Substitutions in a minibinder against a Lachnospiraceae phosphoesterase

The starting design is a 91-residue minibinder that pairs its third strand with a strand near the N-terminus of a Lachnospiraceae phosphoesterase and lays its second helix across neighbouring target loops. Every structure and every verdict on binding here comes from a prediction, and nothing has been measured.

Target: MKYYISDLHLFHENAIAFDPRPFASLQEMHDTIGKEHYSLVLSHYPIFSWRNMGRGRILLYGHTHESEEDRFYQKCLSEMRANDCRHVYETEELRAYNVGCMRDYMNYTPRTLEEILNSRSKV

Starting binder: GNLYLFPVEEDGRLVLRLSHDPNRPGKGINVIPESQAQPIKKLAREQIPVLKERLANYKPGKEKVSKEELEMAILVLQKWLERFDEADAAQ

Backbone model:
């Protein structure tokens, strides 16, 4: 089980942190939900192209929070998929999820991939 | 300024680092494996009282962080503690 969260902007000078290990700004990894296997790209920033995006590889990103920039980015991905006249994309949706801690559904809490993928479903 | 949490591994331990520097420990997505849940809970249990004491003794102009930032740090650690307590209960 893995948990994901981005955009933690809290600092306390006391003994909570003492030995940094850098996290990469872009990385690829794998995760599972039950028996389903997922391939992911992790990026601090929203990006418009990532390896195998057209085959359904999921992007997790941050930086844009609950902003107009984020809404525009999501709209752009939707438009790119909808206007695929040459049928370049093999998936029904270009899947990118904002995992910034300030997102309402994140609520400053590390989330599993399953929780992230369900964040767009209204319950 | 904002405070930043940096979950960093050191010698097989997870350490949560808070910083006003948005560029440390970098810009990546934090990935927390389940094996780090107990170390995180232990750290949160140890640090929440420390931060609460600091908040209770808050002196404007003496602290490098705002009162609101201390309150947010406590809240975040409480949410992480609750998250991983829920995960344990589900097993």
């Amino acid at each position: 089980m893995k948990y994901y969260i981005s955009d933690l902007h809290l600092f306390h000078e006391n003994a909570i942190a003492f030995d940094p290990r850098p996290f990469a700004s872009l990385q690829e990894m794998h995760d599972t939900i039950g028996k389903e296997h997922y391939s992911l790209v992790l990026s601090h920033y929203p990006i418009f192209s990532w390896r195998n995006m057209g085959r359904g590889r999921i992007l997790l990103y941050g930086h844009t929070h609950e902003s107009e920039e984020d809404r525009f980015y999501q709209k752009c991905l939707s438009e790119m998929r909808a206007n695929d006249c040459r049928h370049v994309y093999e998936t029904e949706e270009l899947r990118a999820y904002n995992v910034g801690c300030m997102r309402d559904y994140m609520n400053y809490t590390p989330r599993t991939l399953e929780e992230i993928l369900n964040s767009r479903s209204k319950v | 300024g904002n405070l930043y949490l940096f979950p960093v591994e050191e010698d097989g331990r997870l350490v949560l680092r808070l910083s006003h520097d948005p560029n440390r420990p970098g810009k990546g997505i934090n990935v927390i494996p389940e094996s780090q849940a107990q170390p995180i809970k232990k750290l949160a249990r140890e640090q929440i009282p420390v931060l609460k004491e600091r908040l209770a003794n808050y002196k404007p102009g003496k602290e490098k962080v705002s009162k609101e930032e201390l309150e947010m740090a406590i809240l975040v650690l409480q949410k992480w503690l609750e998250r991983f307590d829920e995960a344990d209960a589900a097993q």

Residues are the binder's unless marked as the target's. N30, I32 and E34 form backbone hydrogen bonds with target I5, Y3 and M1 respectively, while I29 sits among target Y4, L42, S43, L60, Y61 and V99. The second helix contributes M72, V76, K79, W80, R83 and F84. Each round modifies the best design so far, called the parent.

Round 1 tries L5A, which comes out level in the prediction. The first-strand leucine lies against target L8 and L10, whereas alanine has no stable partner. The pose shifts and L3 loses its packing too, so these contacts seem dispensable.

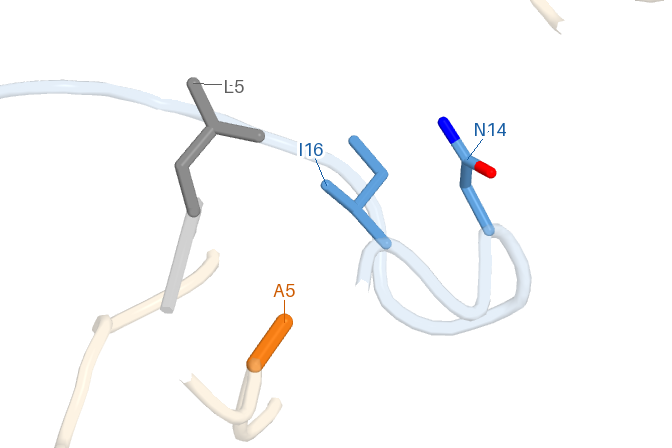
L5A near target N14 and I16, with the old side chain gray, the new one orange and target residues blue. Each close-up shows one of several predicted models, with close polar atoms joined by dashes; the text follows the consensus of the predictions, so the two can differ.

Round 2, R17Q+K27D, leaves the modelled interaction about as strong. Position 17, on the second strand, lets go of target A17. Loop residue K27 gives up packing against target H44 and a hydrogen bond to target Y45, and the aspartate only grazes target F23, A24 and S25.

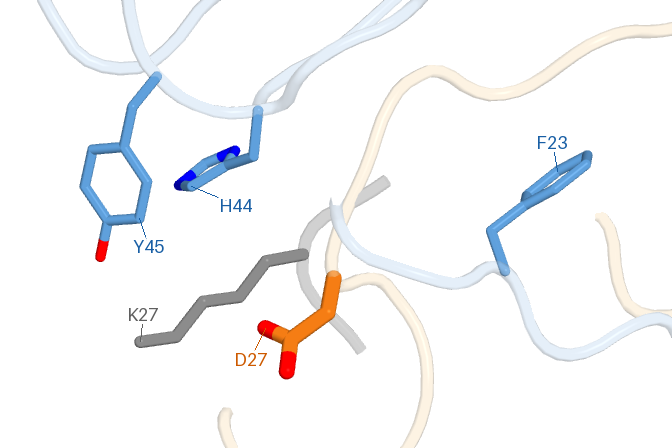
K27D with target F23, H44 and Y45.

In round 3, E10T+Q47M gives a comparable predicted binder. The shorter threonine loses the first-strand contact with target F18 as the pose moves. Position 47, in the first helix, has no lasting contact before or after.

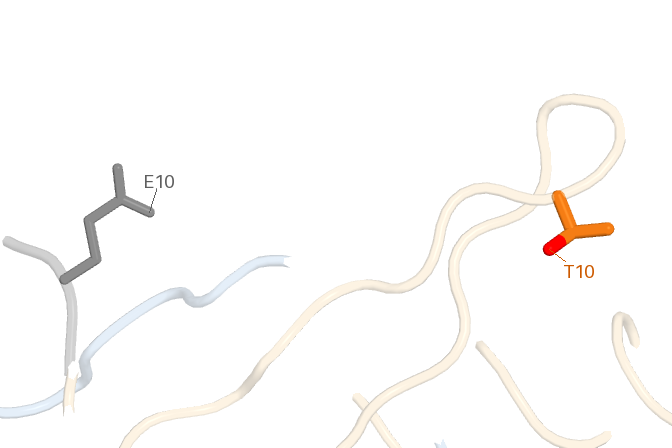
E10T, with no target residue near enough to draw.

Round 4 makes I32F+K64R and comes out behind in the prediction, with no reliable pose. I32 pairs with target Y3 and rests against target P110, while loop residue K64 only brushes target E13. A bulky ring may fit poorly in the strand pairing, though the substitutions are not tested separately.

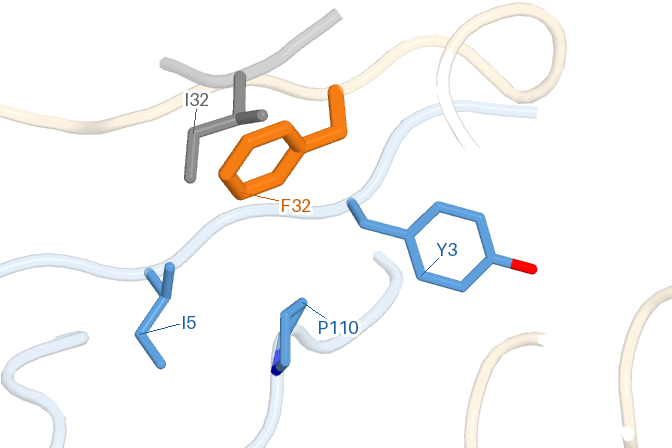
I32F with target Y3, I5 and P110.

With L3Y+E34V in round 5, predicted binding hardly changes. The pose shifts, and loop position 3 loses its backbone bond to target L10 and its packing on target L10 and F11. V34, in the first helix, keeps the backbone bond to target M1, which needs no glutamate side chain, and also reaches target Y3.

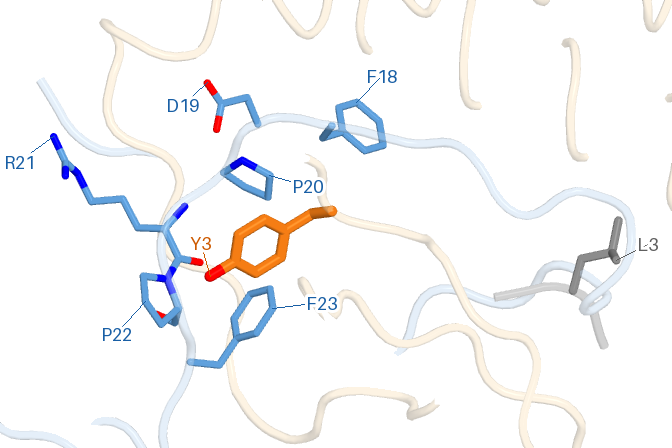
L3Y beside target F18 through F23.

Round 6, P22I+R54F, ties with the parent in the prediction. Loop residue P22 has no regular partner, and R54 in the first helix merely skims target E13 and N14. Although the pose moves, neither new hydrophobic side chain finds a hold.

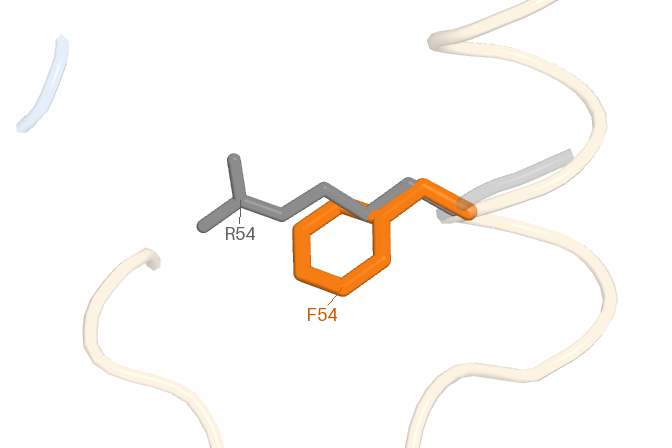
R54F, with no target residue in drawing range.

Round 7 introduces G26T, and the modelled interaction gets stronger. The loop glycine grazes target F23, and threonine makes no stable contact itself. In the shifted pose, however, K27 forms a salt bridge with target D19 and the G28 backbone bonds to target S6, while L3, L18 and P25 lose some packing. Threonine may help by restricting a flexible loop. This becomes the parent.

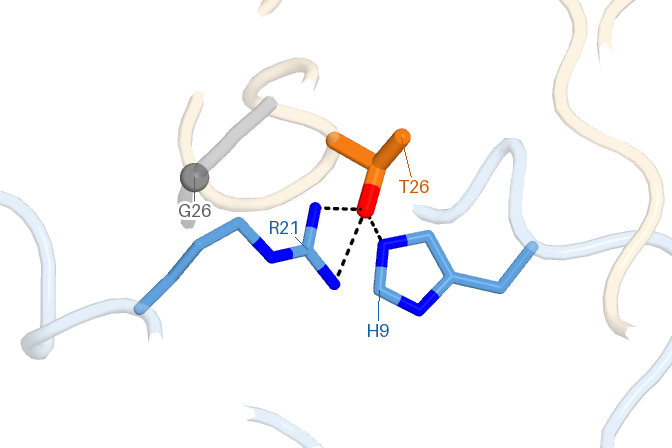
G26T with target H9 and R21.

In round 8, R24S+G28V+F84V is a far poorer predicted binder, lacking any dependable pose. Loop residue R24 only brushes target R21, but G28 bonds to target S6 and F84 lies against target Y3 and P110. Valine could strain the loop at 28 or leave a gap at 84, and the blame cannot be divided.

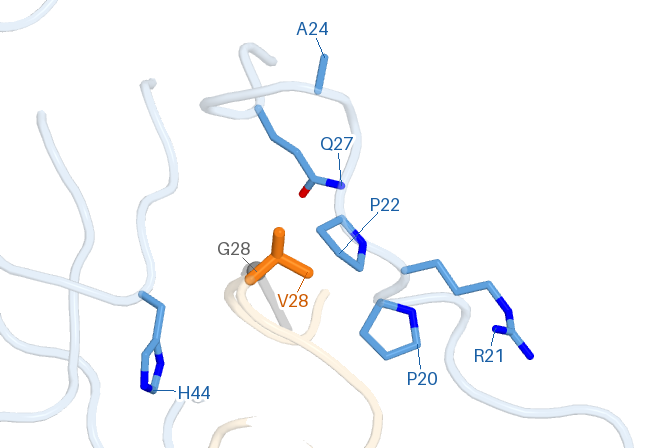
G28V with target P20, R21, P22, A24, Q27 and H44.

Round 9 tests R83Y, with little change in the modelled interaction. Tyrosine keeps the packing on target Y3 and T109, replaces the salt bridge to target E115 with a hydrogen bond, and removes a positive charge beside target R111. G28 loses its bond to target S6 and W80 its contact with target I5, so gains and losses may cancel.

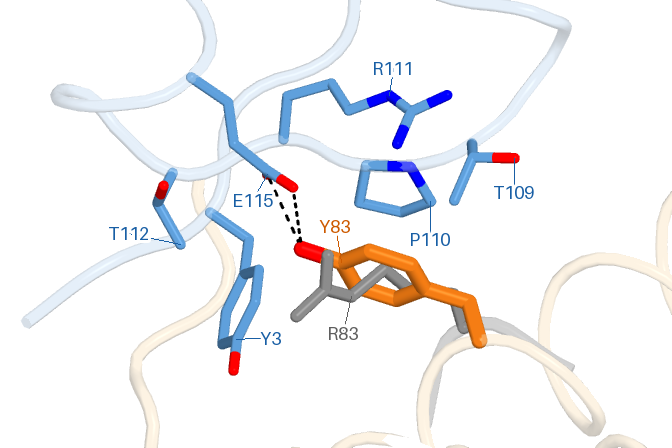
R83Y with target Y3, T109, R111 and E115.

D11N, in round 10, makes no real difference to predicted binding. Neither aspartate nor its neutral counterpart engages the target from this loop.

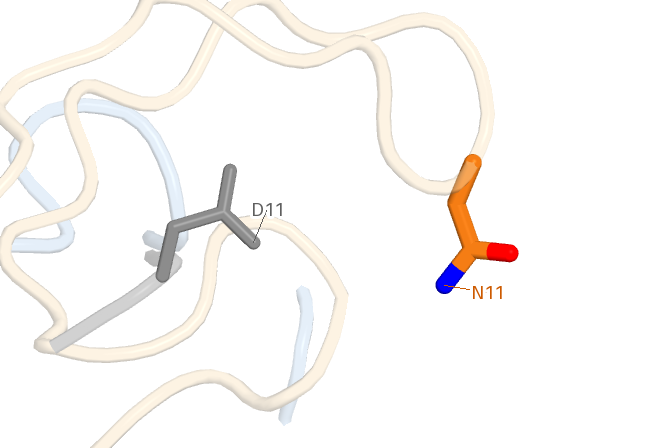
D11N, with no target residue close enough to show.

Round 11 tries L5I and also comes out even in the prediction. In this parent L5 already lacks a stable contact, and its isomer gains none.

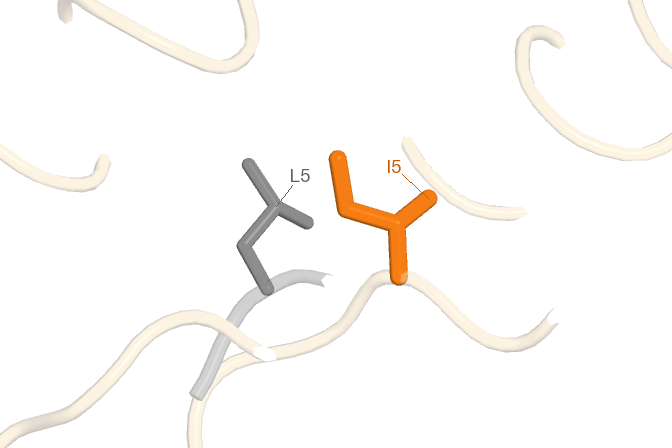
L5I, with no target residue near enough to appear.

Round 12, N30Y+A37R, yields a similar predicted binder. Y30 keeps the backbone pairing with target I5 and reaches target L8, but loses asparagine's extra hydrogen bond to the target I5 backbone. In the first helix, R37 packs against and hydrogen bonds to target Y3, which alanine does not reach. Losses elsewhere include the K27 salt bridge.

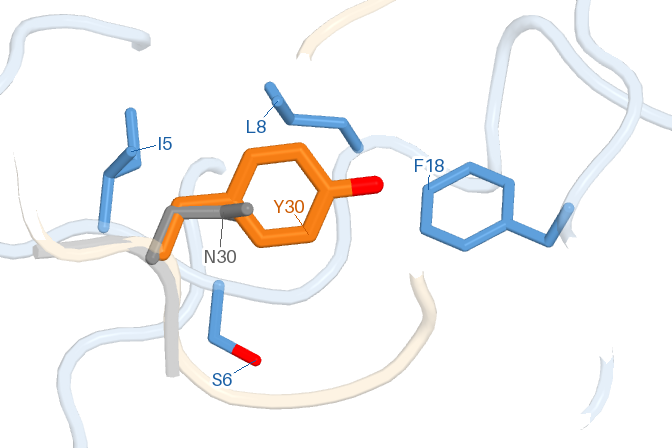
N30Y with target I5, S6, L8 and F18.

Round 13 combines A37R+R83Y and comes out ahead in the prediction. R37 again engages target Y3, while Y83 packs against that same ring and bonds to target E115, without arginine's charge beside target R111. Since R83Y alone is neutral, A37R appears to supply the gain, by itself or in concert with the tyrosine. Both are carried forward.

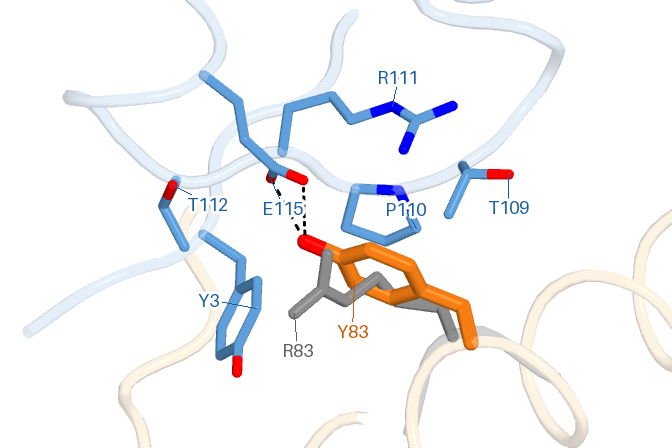
R83Y among target Y3, T109, P110, R111 and E115.

With L16V+Y83V in round 14, the modelled interaction gets much weaker. L16, on the second strand, rests on target L10, whereas valine only grazes target I16. V83 retains target T109 but loses target Y3 and E115. The pose shifts, and R37 loses its hydrogen bond. Both valines may be too short, though neither is tested alone.

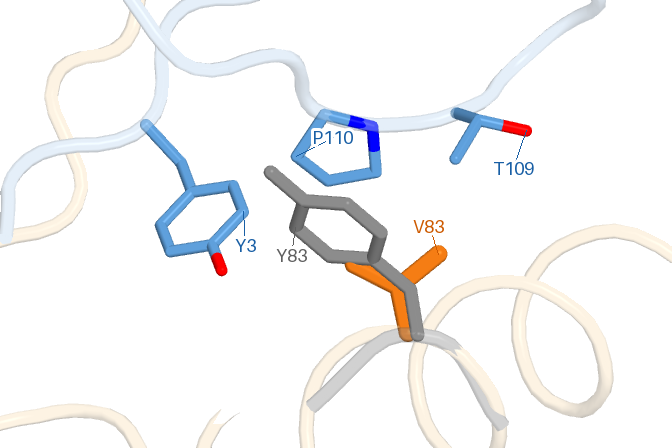
Y83V with target Y3, T109 and P110.

Round 15, D11N+R13Y+P49A, produces a better predicted binder and a new parent. N11 now brushes target F18, position 13 on the second strand trades a faint contact with target F11 for one with target N14, and position 49 in the first helix stays unengaged. K27 even loses its salt bridge. These contacts do not explain the gain, and D11N alone is neutral on an earlier parent.

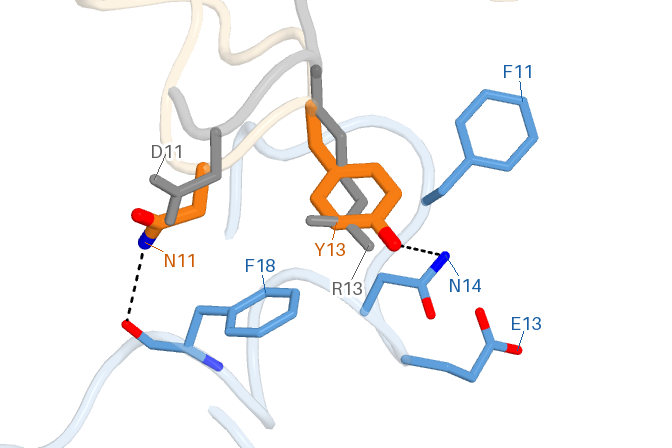
R13Y and D11N with target F11, E13, N14 and F18.

In round 16, K27H+N30Y falls behind in the prediction. Neither residue at 27 has a stable partner, and Y30 again exchanges a hydrogen bond to target I5 for packing on target L8. That exchange may carry a cost that A37R masks in round 12, but K27H could also contribute.

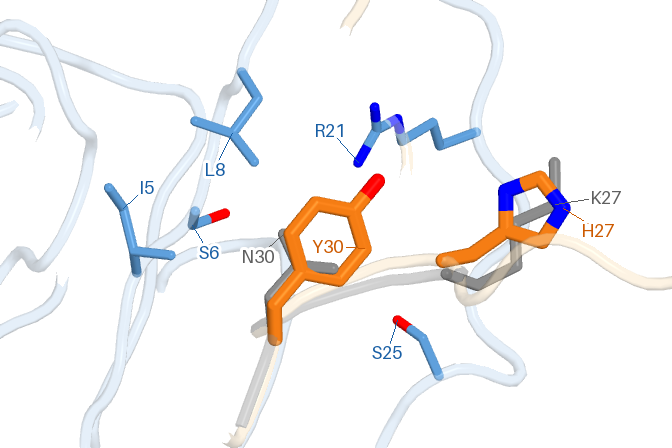
N30Y and K27H with target I5, S6, L8, R21 and S25.

Round 17 makes A87V, and the modelled interaction holds steady. Either side chain only skims target Y3 from the second helix, and the hydrogen bond to that tyrosine passes from R37 to E34.

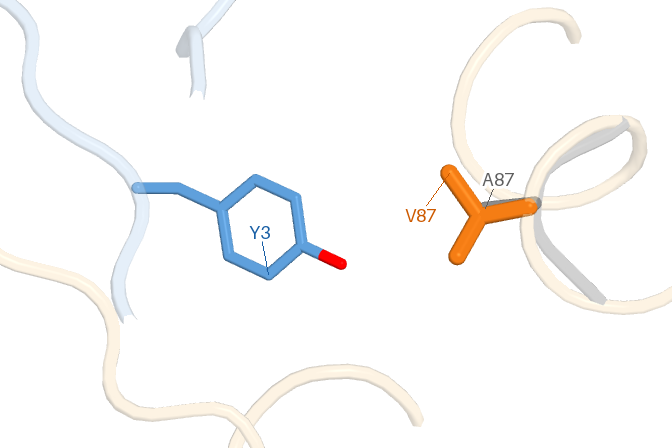
A87V with target Y3.

L16N, in round 18, comes out far behind in the prediction. Leucine packs against target L10 and shares a backbone bond with target L8. Asparagine loses both and binds target D19 in a shifted pose, while V15 leaves target H9. A polar side chain probably cannot hold this strand on its hydrophobic patch, and round 14 hints that size matters too.

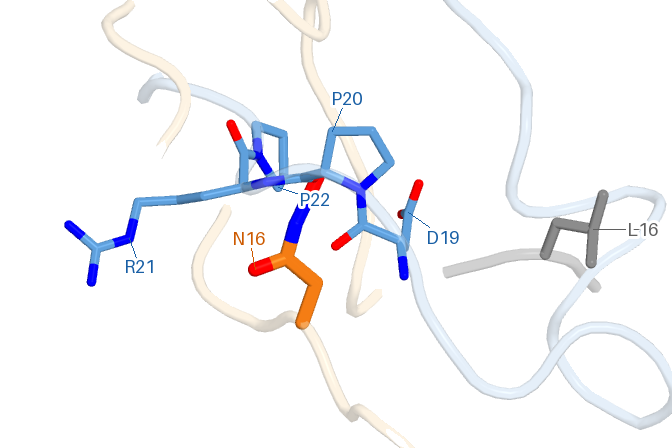
L16N with target D19, P20, R21 and P22.

Round 19 tries Y13M+E69D, a poorer predicted binder. M13 packs against target H12 in place of tyrosine's light touch on target N14, position 69 in the second helix still meets target F11, and the K27 salt bridge returns. The contacts offer no clear reason for the decline.

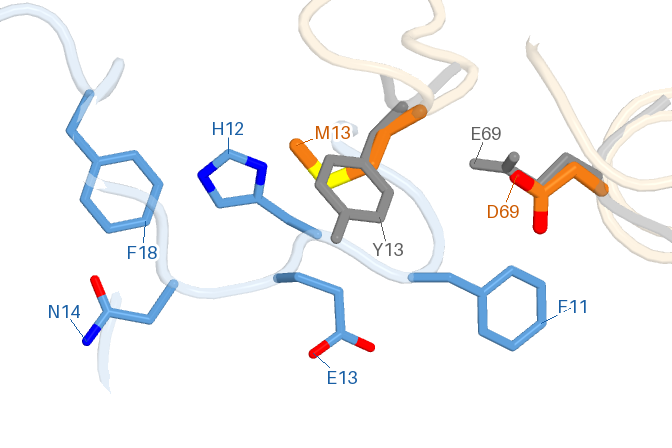
Y13M and E69D with target F11, H12, E13, N14 and F18.

The best design is therefore the one from round 15, carrying D11N+R13Y+G26T+A37R+P49A+R83Y. It is a far better predicted binder than the start, with a confidently modelled interface.

Final binder: GNLYLFPVEENGYLVLRLSHDPNRPTKGINVIPESQRQPIKKLAREQIAVLKERLANYKPGKEKVSKEELEMAILVLQKWLEYFDEADAAQ

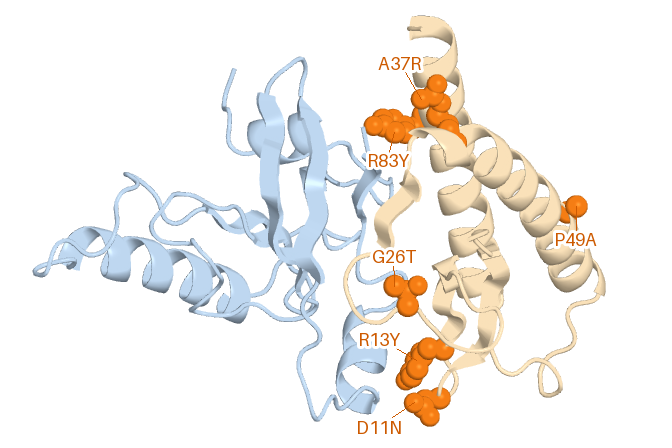
The final complex, with the target pale blue, the binder pale orange and the substituted side chains as orange spheres.

For this target, the predictions favor backbone pairing through N30, I32 and E34, with hydrophobic I29 and V31 packed around target Y4. On the second helix, M72 and V76 cover target L10 and Y108, and aromatic W80 and F84 meet target P110, although most of these positions are never varied. The substitutions point to leucine at 16 against target L10, and to arginine at 37 with tyrosine at 83 around target Y3 and E115. Threonine at 26 helps, apparently indirectly, and N11, Y13 and A49 are favored as a set.

The clearest thing to avoid is asparagine at 16. The predictions also go against designs with valine at 16, 28, 83 or 84 or phenylalanine at 32, and against K27H+N30Y and Y13M+E69D, though all that evidence comes from combined substitutions. Adding hydrophobic side chains at positions without stable target contacts, such as 22, 47 and 54, brings no predicted benefit in the combinations tried.